The starting design is a 94-residue minibinder modelled against a bacterial endonuclease/exonuclease/phosphatase domain-containing protein. All structures and outcomes here come from computer prediction, and none is a laboratory measurement.

Target sequence: MTDSSLRLLTWNIQSGRGCDGLVALDRIIQHIKSMGQLEVICLQEVARYFDEYVSASQPDQLAALCKAFSDYTPIWGATLSWPGATPSQRREFGNLTLVKGPVLDQRIHCLPMRGSHYAADTWQTPRCAVETLIDWHGPIRILNTHLAYHDADERLAQLYYLNACGHAWQQQVTAPAQPGTGIYSQPHNTQSTLLCGDLNLDSRSDQHALLEQQGWQDAFQLCHPQQPHTPTCGIHDSVQWPEGPHCRDFVWLKQLTPSSLEVDTVTQLSDHQPLIVTLEPPVHDTP

Starting binder sequence: GENVKLRLELDIDARDDEDREAVERFLEEVRRQAEKLEERGAKVKINSPTEFDIDLSPEDFYNFMPKVVLAKPRRRGGGDDDPLVRLRVRTSRS

A model of the two together, with the target as the first chain:
């Protein structure tokens, strides 16, 4: 009775652009399907009607992914929704979580943004975290995010925001509000949390150390103690990543136990590599 | 829960008068935010314009830090690897 493992994928798919420069979402879809059964799929950089990012044959990547994974429940976290070429075809960009099985709750977090820019960094885009509660030996929380790239302070503020959420969830579990009915019932909460995605922080950085200090456990380090992090970008694309191979994609855990974390270092279907974590069911405790 | 004992240190690398003016505005903002924490019941000790010891609730800590981080001035023409201000943050439980 140990075959109830949960397999979760996190992958920044660069809107389907491979290292060959071609946008071909179907290659991404087939590669995901070749990974065996996945209970949760967390994707970053999914695009809709952005002509700069999508192919003419599949201008709506959300629709294409939902169709390809029709037995999954999609949770879409758009960070942008701008006018497109026609009034009905809005340009959207963001994170997609796909869940096979029950979804107990979902919420999109608008992450902190810097309000004023006076420096050389002229690029900013809104960021989100997709929160999904799933039922796997009790409720567990999945956070799928893509943190700020160009502004390390903005990214740090986003990390503090996520840690504030974690503290609030712990308080709500420990000393919940008076339960009521309807919208006041509050039936689902947990401290068991998986944070994943393209965090745009280097595994050797102070921001990585900050997450450890805040009680997050790096699933790669748990599964591969004493190993340097396997690079998740810069392996196959030296033009995009002139600084070379390094790790920017992570799975962070609170009150969850991984049995494995694998990085597919061979695929060239994105400038980032996919990560698959396998979680072990609780042995002596129910949620 | 338990309060957080925060030691906040601000390492300044101002190289010209524009940098110094930006830093002075930032230091005034940090002081103002620390005084707001004191109004909420935190124990605030301002050791210098760049060094603070603050005993505060976890909720106040997580609301305060993004405000300080996002208020940091930027050096003209500088990137993340050449900051005008570095934050040194140490915490412990009390």
């Amino acid at each position: 009775m140990t075959d109830s493992s949960l397999r979760l994928l996190t992958w920044n798919i660069q809107s389907g652009r491979g290292c060959d420069g071609l946008v071909a979402l179907d290659r991404i879809i087939q590669h995901i399907k070749s990974m065996g059964q996945l209970e949760v799929i967390c994707l970053q950089e999914v695009a809709r009607y952005f002509d700069e990012y999508v192919s003419a044959s599949q201008p709506d990547q959300l629709a294409a992914l939902c169709k390809a994974f029709s037995d999954y429940t999609p949770i879409w976290g758009a960070t942008l929704s701008w006018p497109g070429a026609t009034p009905s075809q809005r340009r959207e960009f963001g994170n997609l979580t796909l869940v096979k099985g029950p979804v107990l709750d979902q919420r999109i977090h608008c992450l902190p943004m810097r309000g004023s820019h006076y420096a050389a960094d002229t690029w900013q885009t809104p960021r989100c975290a997709v929160e999904t509660l799933i039922d796997w030996h009790g409720p567990i929380r999945i956070l799928n995010t893509h943190l700020a790239y160009h502004d390390a302070d903005e990214r740090l503020a986003q990390l503090y925001y996520l840690n504030a959420c974690g503290h609030a969830w712990q308080q709500q579990v420990t000393a919940p509000a008076q339960p009521g009915t309807g919208i006041y019932s509050q039936p689902h909460n947990t401290q068991s949390t998986l944070l994943c995605g393209d965090l745009n922080l280097d595994s050797r950085s102070d921001q990585h150390a900050l997450l450890e200090q805040q009680g997050w456990q790096d699933a790669f380090q748990l599964c591969h103690p004493q190993q340097p992090h396997t690079p998740t970008c810069g392996i196959h694309d030296s033009v995009q990543w002139p600084e070379g191979p390094h790790c920017r994609d992570f799975v962070w855990l609170k009150q969850l136990t991984p049995s494995s974390l694998e990085v597919d270092t061979v695929t060239q279907l994105s400038d980032h590599q996919p990560l698959i974590v396998t979680l072990e069911p609780p042995v002596h405790d129910t949620p | 829960g338990e309060n957080v004992k925060l030691r906040l240190e601000l390492d300044i690398d101002a190289r010209d008068d524009e940098d110094r003016e930006a830093v002075e505005r930032f230091l005034e903002e940090v002081r103002r935010q620390a005084e707001k924490l004191e109004e909420r019941g935190a124990k605030v000790k301002i050791n210098s314009p760049t060094e603070f010891d603050i005993d505060l609730s976890p909720e106040d800590f997580y609301n305060f830090m993004p405000k300080v981080v996002l208020a940091k001035p930027r050096r003209r023409g500088g990137g993340d690897d050449d900051p005008l201000v570095r934050l040194r943050v140490r915490t412990s439980r009390s």

The binder lays its second helix along a helical stretch of the target. At one end, binder P58 meets target H167, while binder Y62 lies against target Y160, N163, A164, H167 and Q214, hydrogen bonding to the last. In the middle, binder F61, M65 and P66 gather around target Y160. Further along, binder V69 touches target D153 and L156, and binder L70 reaches target R114, E154 and A157.

The loop after the helix adds salt bridges, from binder K72 to target D153 and from binder R74 to target D151, although R74 also sits near the like-charged target R114. Each mutant below is built on the best design so far, called the parent, and compared with it.

## Mutant 1: positions 66 and 69

In the prediction, the P66->M/V69->I mutant seems to bind the target much more strongly than the parent. Binder M66 keeps the proline's contacts with target A157 and Y160 and extends to Y161. Binder I69 keeps the valine's contacts with target D153 and L156 and adds Y160.

Both side chains probably cover more of the target's nonpolar surface, and replacing proline may also steady the helix by restoring a backbone hydrogen bond donor. Their separate shares are unknown. Both substitutions are carried forward.

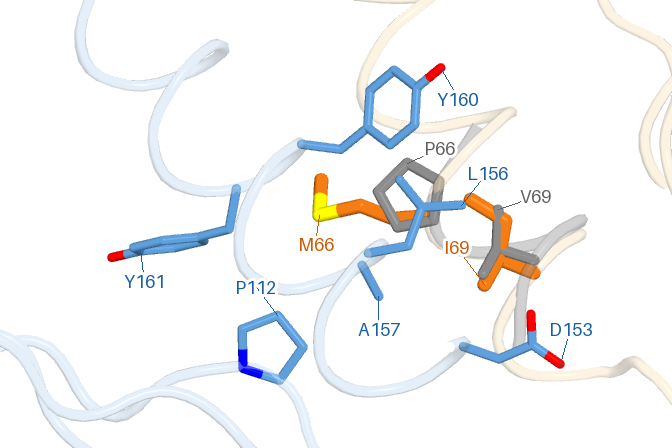
V69->I and P66->M near target D153, L156, A157, Y160 and Y161, with old side chains in gray, new ones in orange and target residues in blue. Each close-up shows one of several predicted models, with close polar atoms joined by dashes; only those that persist from model to model count as bonds in the text.

## Mutant 2: positions 65 and 71

The predicted result for M65->F/A71->M is a large setback. In the parent, binder M65 rests against target Y160, and binder A71 only grazes target Y118. The mutant cannot be placed reliably on the target, so its new contacts are unknown. A rigid phenyl ring may fit beside Y160 less easily than flexible methionine, but the substitution at 71 could also be responsible. The parent stays.

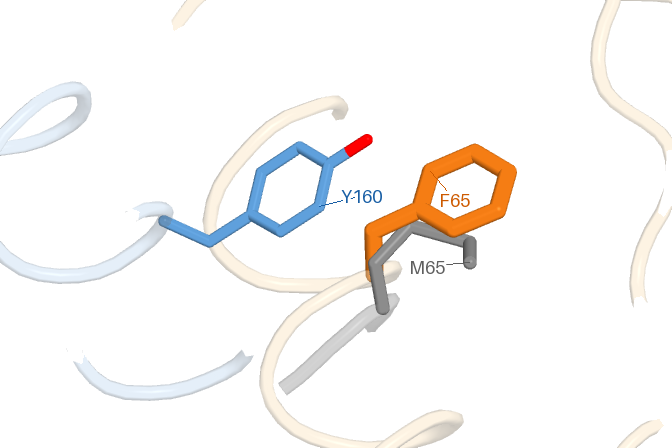
M65->F beside target Y160.

## Mutant 3: positions 62 and 71

The short version for Y62->D/A71->R is that much better binding is expected. Binder D62 gives up the tyrosine's hydrogen bond to target Q214, stays against Y160, N163 and A164, and forms hydrogen bonds to N163 and H167. A short carboxylate plausibly suits these nearby polar side chains. Binder R71 now lies against target Y118, which alanine hardly reached.

The surroundings adjust too. Binder E59 gains target A168, binder M66 trades target Y160 for P112, and the backbone at binder I69 hydrogen bonds to target R114. Binder D80 loses its hold on target A152. The gain belongs to the pair of substitutions, and this mutant becomes the parent.

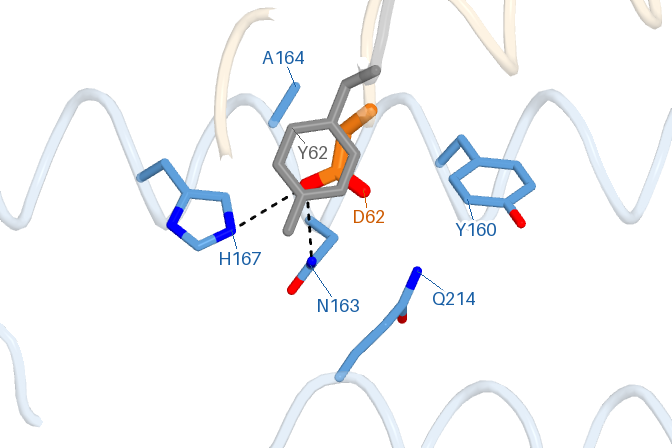
Y62->D among target Y160, N163, A164, H167 and Q214.

## Mutant 4: positions 59 and 61

E59->K/F61->Q is predicted to be a large regression from the parent. Binder E59 had been touching target H167 and A168, while binder F61 only brushed target Y160. No dependable binding arrangement emerges for the mutant. Reversing the charge beside H167 may be unfavorable, or the phenylalanine may help support the binder's own fold. Neither substitution is kept.

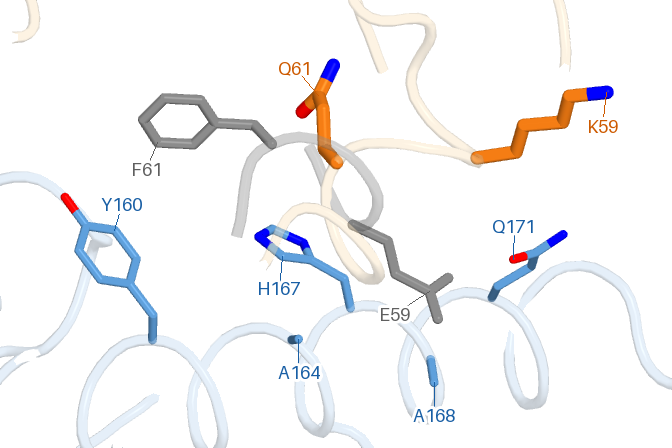
E59->K and F61->Q near target Y160, H167 and A168, with the mutant laid onto the parent's pose.

## Mutant 5: positions 65 and 69

M65->V/I69->Y sharply weakens predicted binding. In the parent, both residues touch target Y160, and binder I69 also fits against target D153, L156 and A157. The mutant's position on the target is too uncertain to read contacts from. Valine is shorter than methionine and less suited to a helix, while tyrosine brings bulk and a hydroxyl to a largely nonpolar spot. Either could disturb the middle of the interface, and the parent is retained.

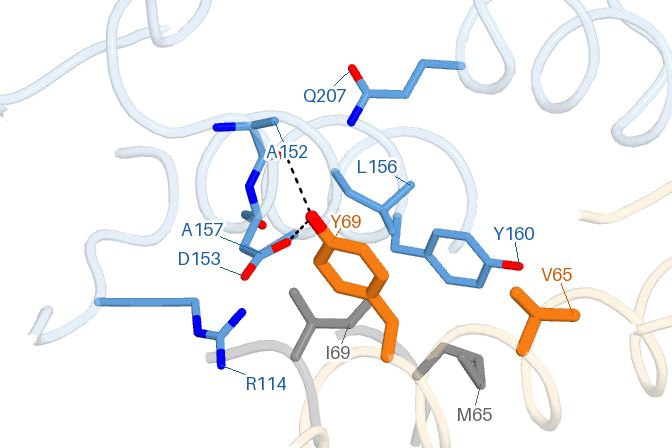
I69->Y and M65->V near target D153, L156, A157 and Y160.

## Mutant 6: positions 69 and 72

The I69->F/K72->E mutant appears, in the model, to bind less strongly than the parent. Binder F69 touches the same target residues as isoleucine, and both positions keep their backbone hydrogen bonds to target R114. The clearer difference is at binder 72, where lysine's salt bridge with target D153 gives way to two negative charges close together. That repulsion is the likelier cause, though a cost from phenylalanine cannot be excluded. The pair is dropped.

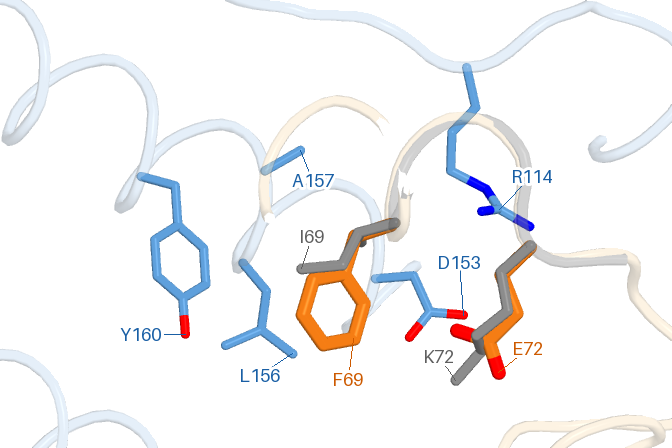
I69->F and K72->E near target R114, D153, L156, A157 and Y160.

## Mutant 7: positions 59 and 76

For E59->W/R76->N, the computed verdict is a major setback. The parent's E59 sits against target H167 and A168, and its R76 makes only glancing contact with target D121. The mutant finds no convincing placement. Tryptophan may be too bulky against the target helix, and losing arginine may remove a weak attraction to D121, but both explanations are tentative. The parent is unchanged.

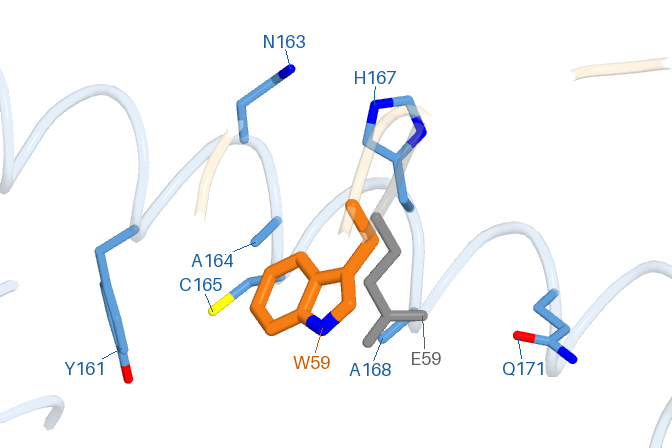
E59->W near target A164, H167, A168 and Q171, with the mutant laid onto the parent's pose.

## Mutant 8: positions 58 and 70

In short, P58->S/L70->Y is expected to bind far worse. Binder S58 still touches target H167, as proline did. Binder L70 had nestled among target P112, R114 and A157, whereas tyrosine contacts M113 and R114 and leaves the other two.

Binder R71 also loses target Y118, and binder G77 loses a backbone hydrogen bond to target D121. The larger ring may not fit the space leucine fills, displacing its neighbors. Neither substitution goes forward.

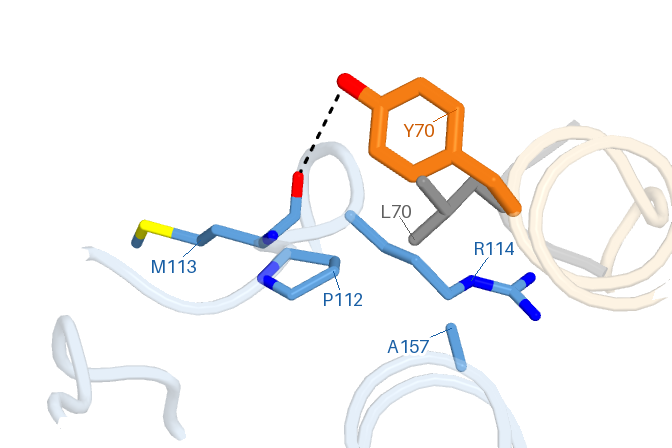
L70->Y near target P112, M113, R114 and A157.

## Mutant 9: positions 66 and 70

M66->F/L70->Y registers as a steep predicted regression from the parent. Binder F66 keeps target P112 and A157 but loses Y161. Binder Y70 touches target P112, M113 and R114 and hydrogen bonds to the M113 backbone, yet again loses A157.

Binder D62 and R74 pick up contacts with target H167 and H117, respectively, but binder P58, E59 and R71 lose target H167, A168 and Y118. Both Y70 mutants fare badly, which suggests that leucine fits better here, although neither tests it alone. A new hydrogen bond need not repay disrupted packing. The parent stands.

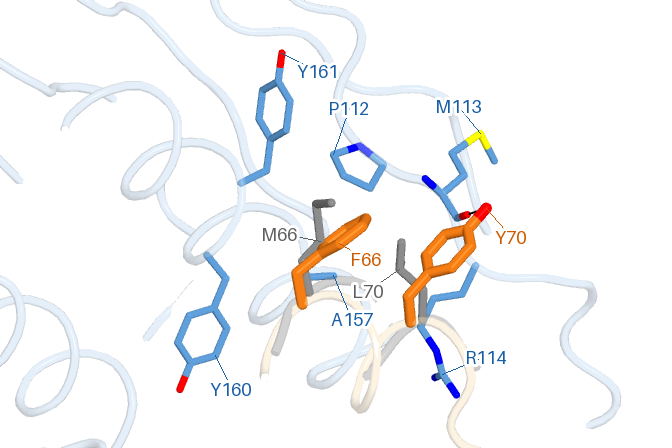
L70->Y and M66->F near target P112, M113, R114, A157 and Y161.

## Mutant 10: positions 58 and 80

P58->N/D80->S weakens modelled binding. Binder N58 keeps the contact with target H167, and S80 makes no lasting contact where aspartate had skimmed target A152. These local differences explain little. Elsewhere, binder E59, R71 and G77 lose target A168, Y118 and D121, respectively. Proline may help set the start of the helix and hence how the binder sits. The parent is kept.

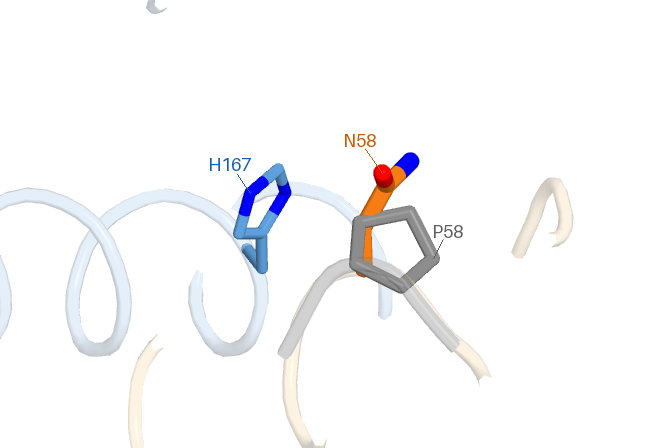
P58->N beside target H167.

## Mutant 11: positions 59 and 71

The E59->S/R71->G mutant looks to be a weaker binder than the parent in the prediction. Binder S59 still touches target H167 but no longer A168, and glycine at 71 has no side chain to lay against target Y118. Binder R74 gains a contact with target A119, apparently too little to compensate. Shortening both residues probably uncovers useful surface, and glycine may also loosen the helix. Both substitutions are set aside.

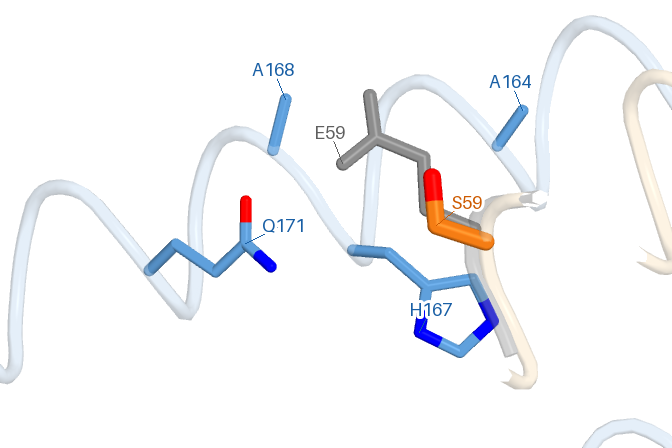
E59->S near target H167 and A168.

## Mutant 12: positions 61 and 71

The predicted outcome for F61->K/R71->K is a severe setback. The parent's F61 is at the fringe of target Y160, and its R71 leans on target Y118. The model cannot dock the mutant with confidence. Lysine preserves the charge at 71 but lacks arginine's flat guanidinium group, which can lie well against an aromatic ring.

Both mutants that make position 61 polar lose their placement, hinting at a structural role for F61, though each carries a second substitution. The parent remains.

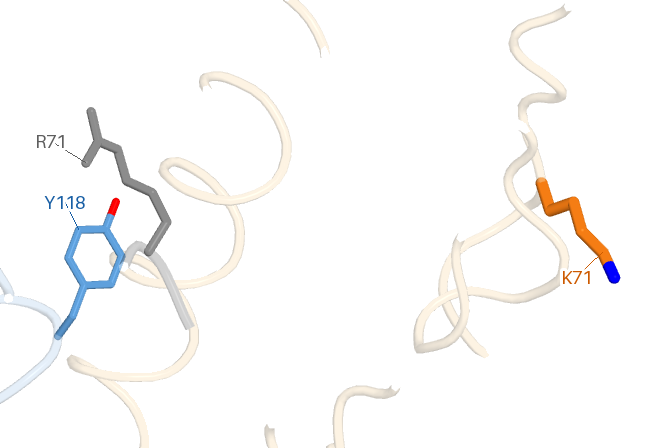
R71->K beside target Y118, with the mutant laid onto the parent's pose.

## Mutant 13: positions 71 and 74

The brief reading of R71->F/R74->E is that worse binding is predicted. Binder F71 does not hold arginine's contact with target Y118. Binder R74 had only loose contacts with target R114, Y118, A120, T122 and D151. Glutamate there makes a salt bridge with R114, but also sits close to the acidic D151 and D153.

Binder K72 no longer lies snugly against target D153, and binder G77 loses its hydrogen bond to target D121. The new salt bridge seems outweighed by repulsion and lost contacts, so the pair is discarded.

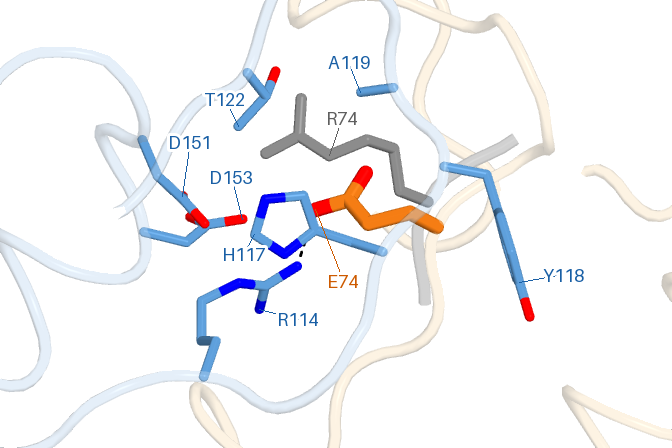
R74->E near target R114, D151 and D153.

## Mutant 14: positions 59 and 72

E59->D/K72->R comes out as a predicted step back from the parent. Both charges are preserved, but the shorter binder D59 keeps only target H167 and loses A168. Binder R72 retains the salt bridge to target D153 and the backbone hydrogen bond to R114, without lysine's close packing against D153.

A backbone hydrogen bond to target R114 shifts from binder I69 to L70, binder R74 gains contact with R114, and binder R71 loses target Y118. Side-chain length and shape appear to matter alongside charge. The parent is not replaced.

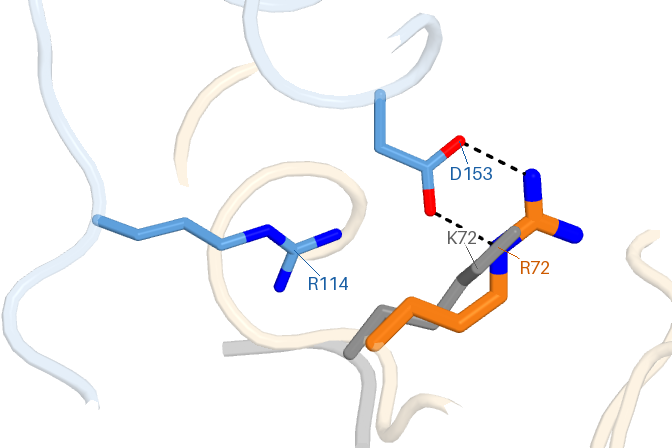
K72->R near target R114 and D153.

## Mutant 15: positions 58 and 69

P58->I/I69->M greatly weakens computed binding. In the parent, binder P58 touches target H167, and binder I69 sits against target D153, L156, A157 and Y160. The mutant has no trustworthy bound structure. Methionine may fill that site less firmly than branched isoleucine, or losing proline may alter the start of the helix. Neither substitution is adopted.

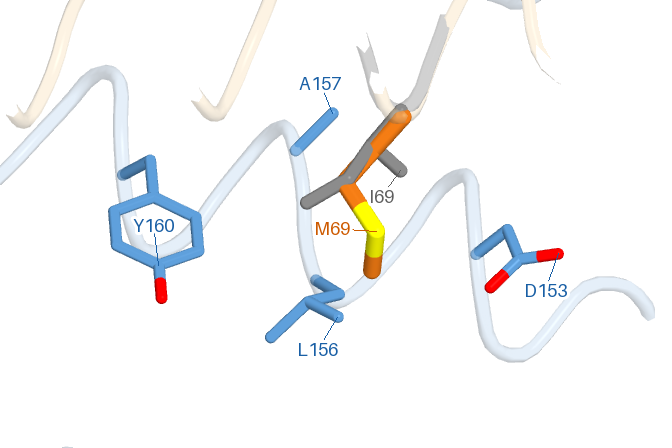
I69->M near target D153, L156, A157 and Y160, with the mutant laid onto the parent's pose.

## The resulting design

The best design overall is mutant 3, which carries Y62->D/P66->M/V69->I/A71->R. It is predicted to bind far better than the starting design, and its interface is modelled with confidence.

Final binder sequence: GENVKLRLELDIDARDDEDREAVERFLEEVRRQAEKLEERGAKVKINSPTEFDIDLSPEDFDNFMMKVILRKPRRRGGGDDDPLVRLRVRTSRS

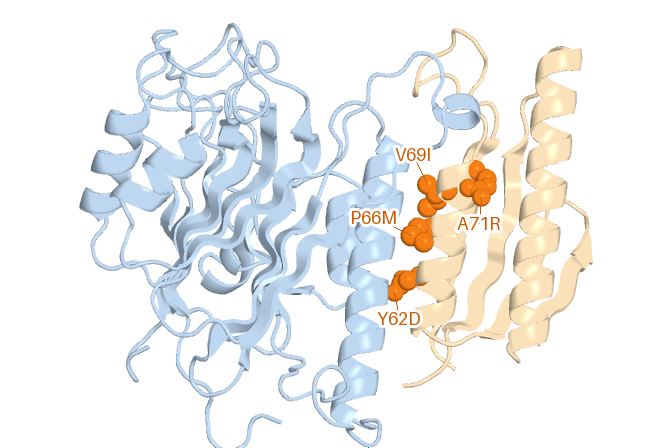
The whole final complex, with the target in pale blue, the binder in pale orange and side chains that differ from the start as orange spheres.

Because substitutions always came in pairs, the preference at any one position is an inference. At the center, the predictions favor nonaromatic hydrophobic side chains on the binder's second helix. These are M65 against target Y160, M66 reaching target P112, A157 and Y161, I69 against target D153, L156, A157 and Y160, and L70 among target P112, R114 and A157.

Around that center, they favor a short hydrogen bond acceptor, binder D62, for target N163 and H167, with binder P58 and the full length of E59 near H167. At the other end they favor binder R71 against target Y118 and binder K72 paired with target D153, supported by backbone hydrogen bonds to target R114 and D121.

The predictions disfavor mutants with aromatic rings at binder 65, 66, 69 or 70, acidic residues at 72 or 74 near the target's aspartates, polar residues at 61, or a replacement for P58. Even substitutions that preserve charge call for caution, since the favored fit appears to depend on reach and shape as well.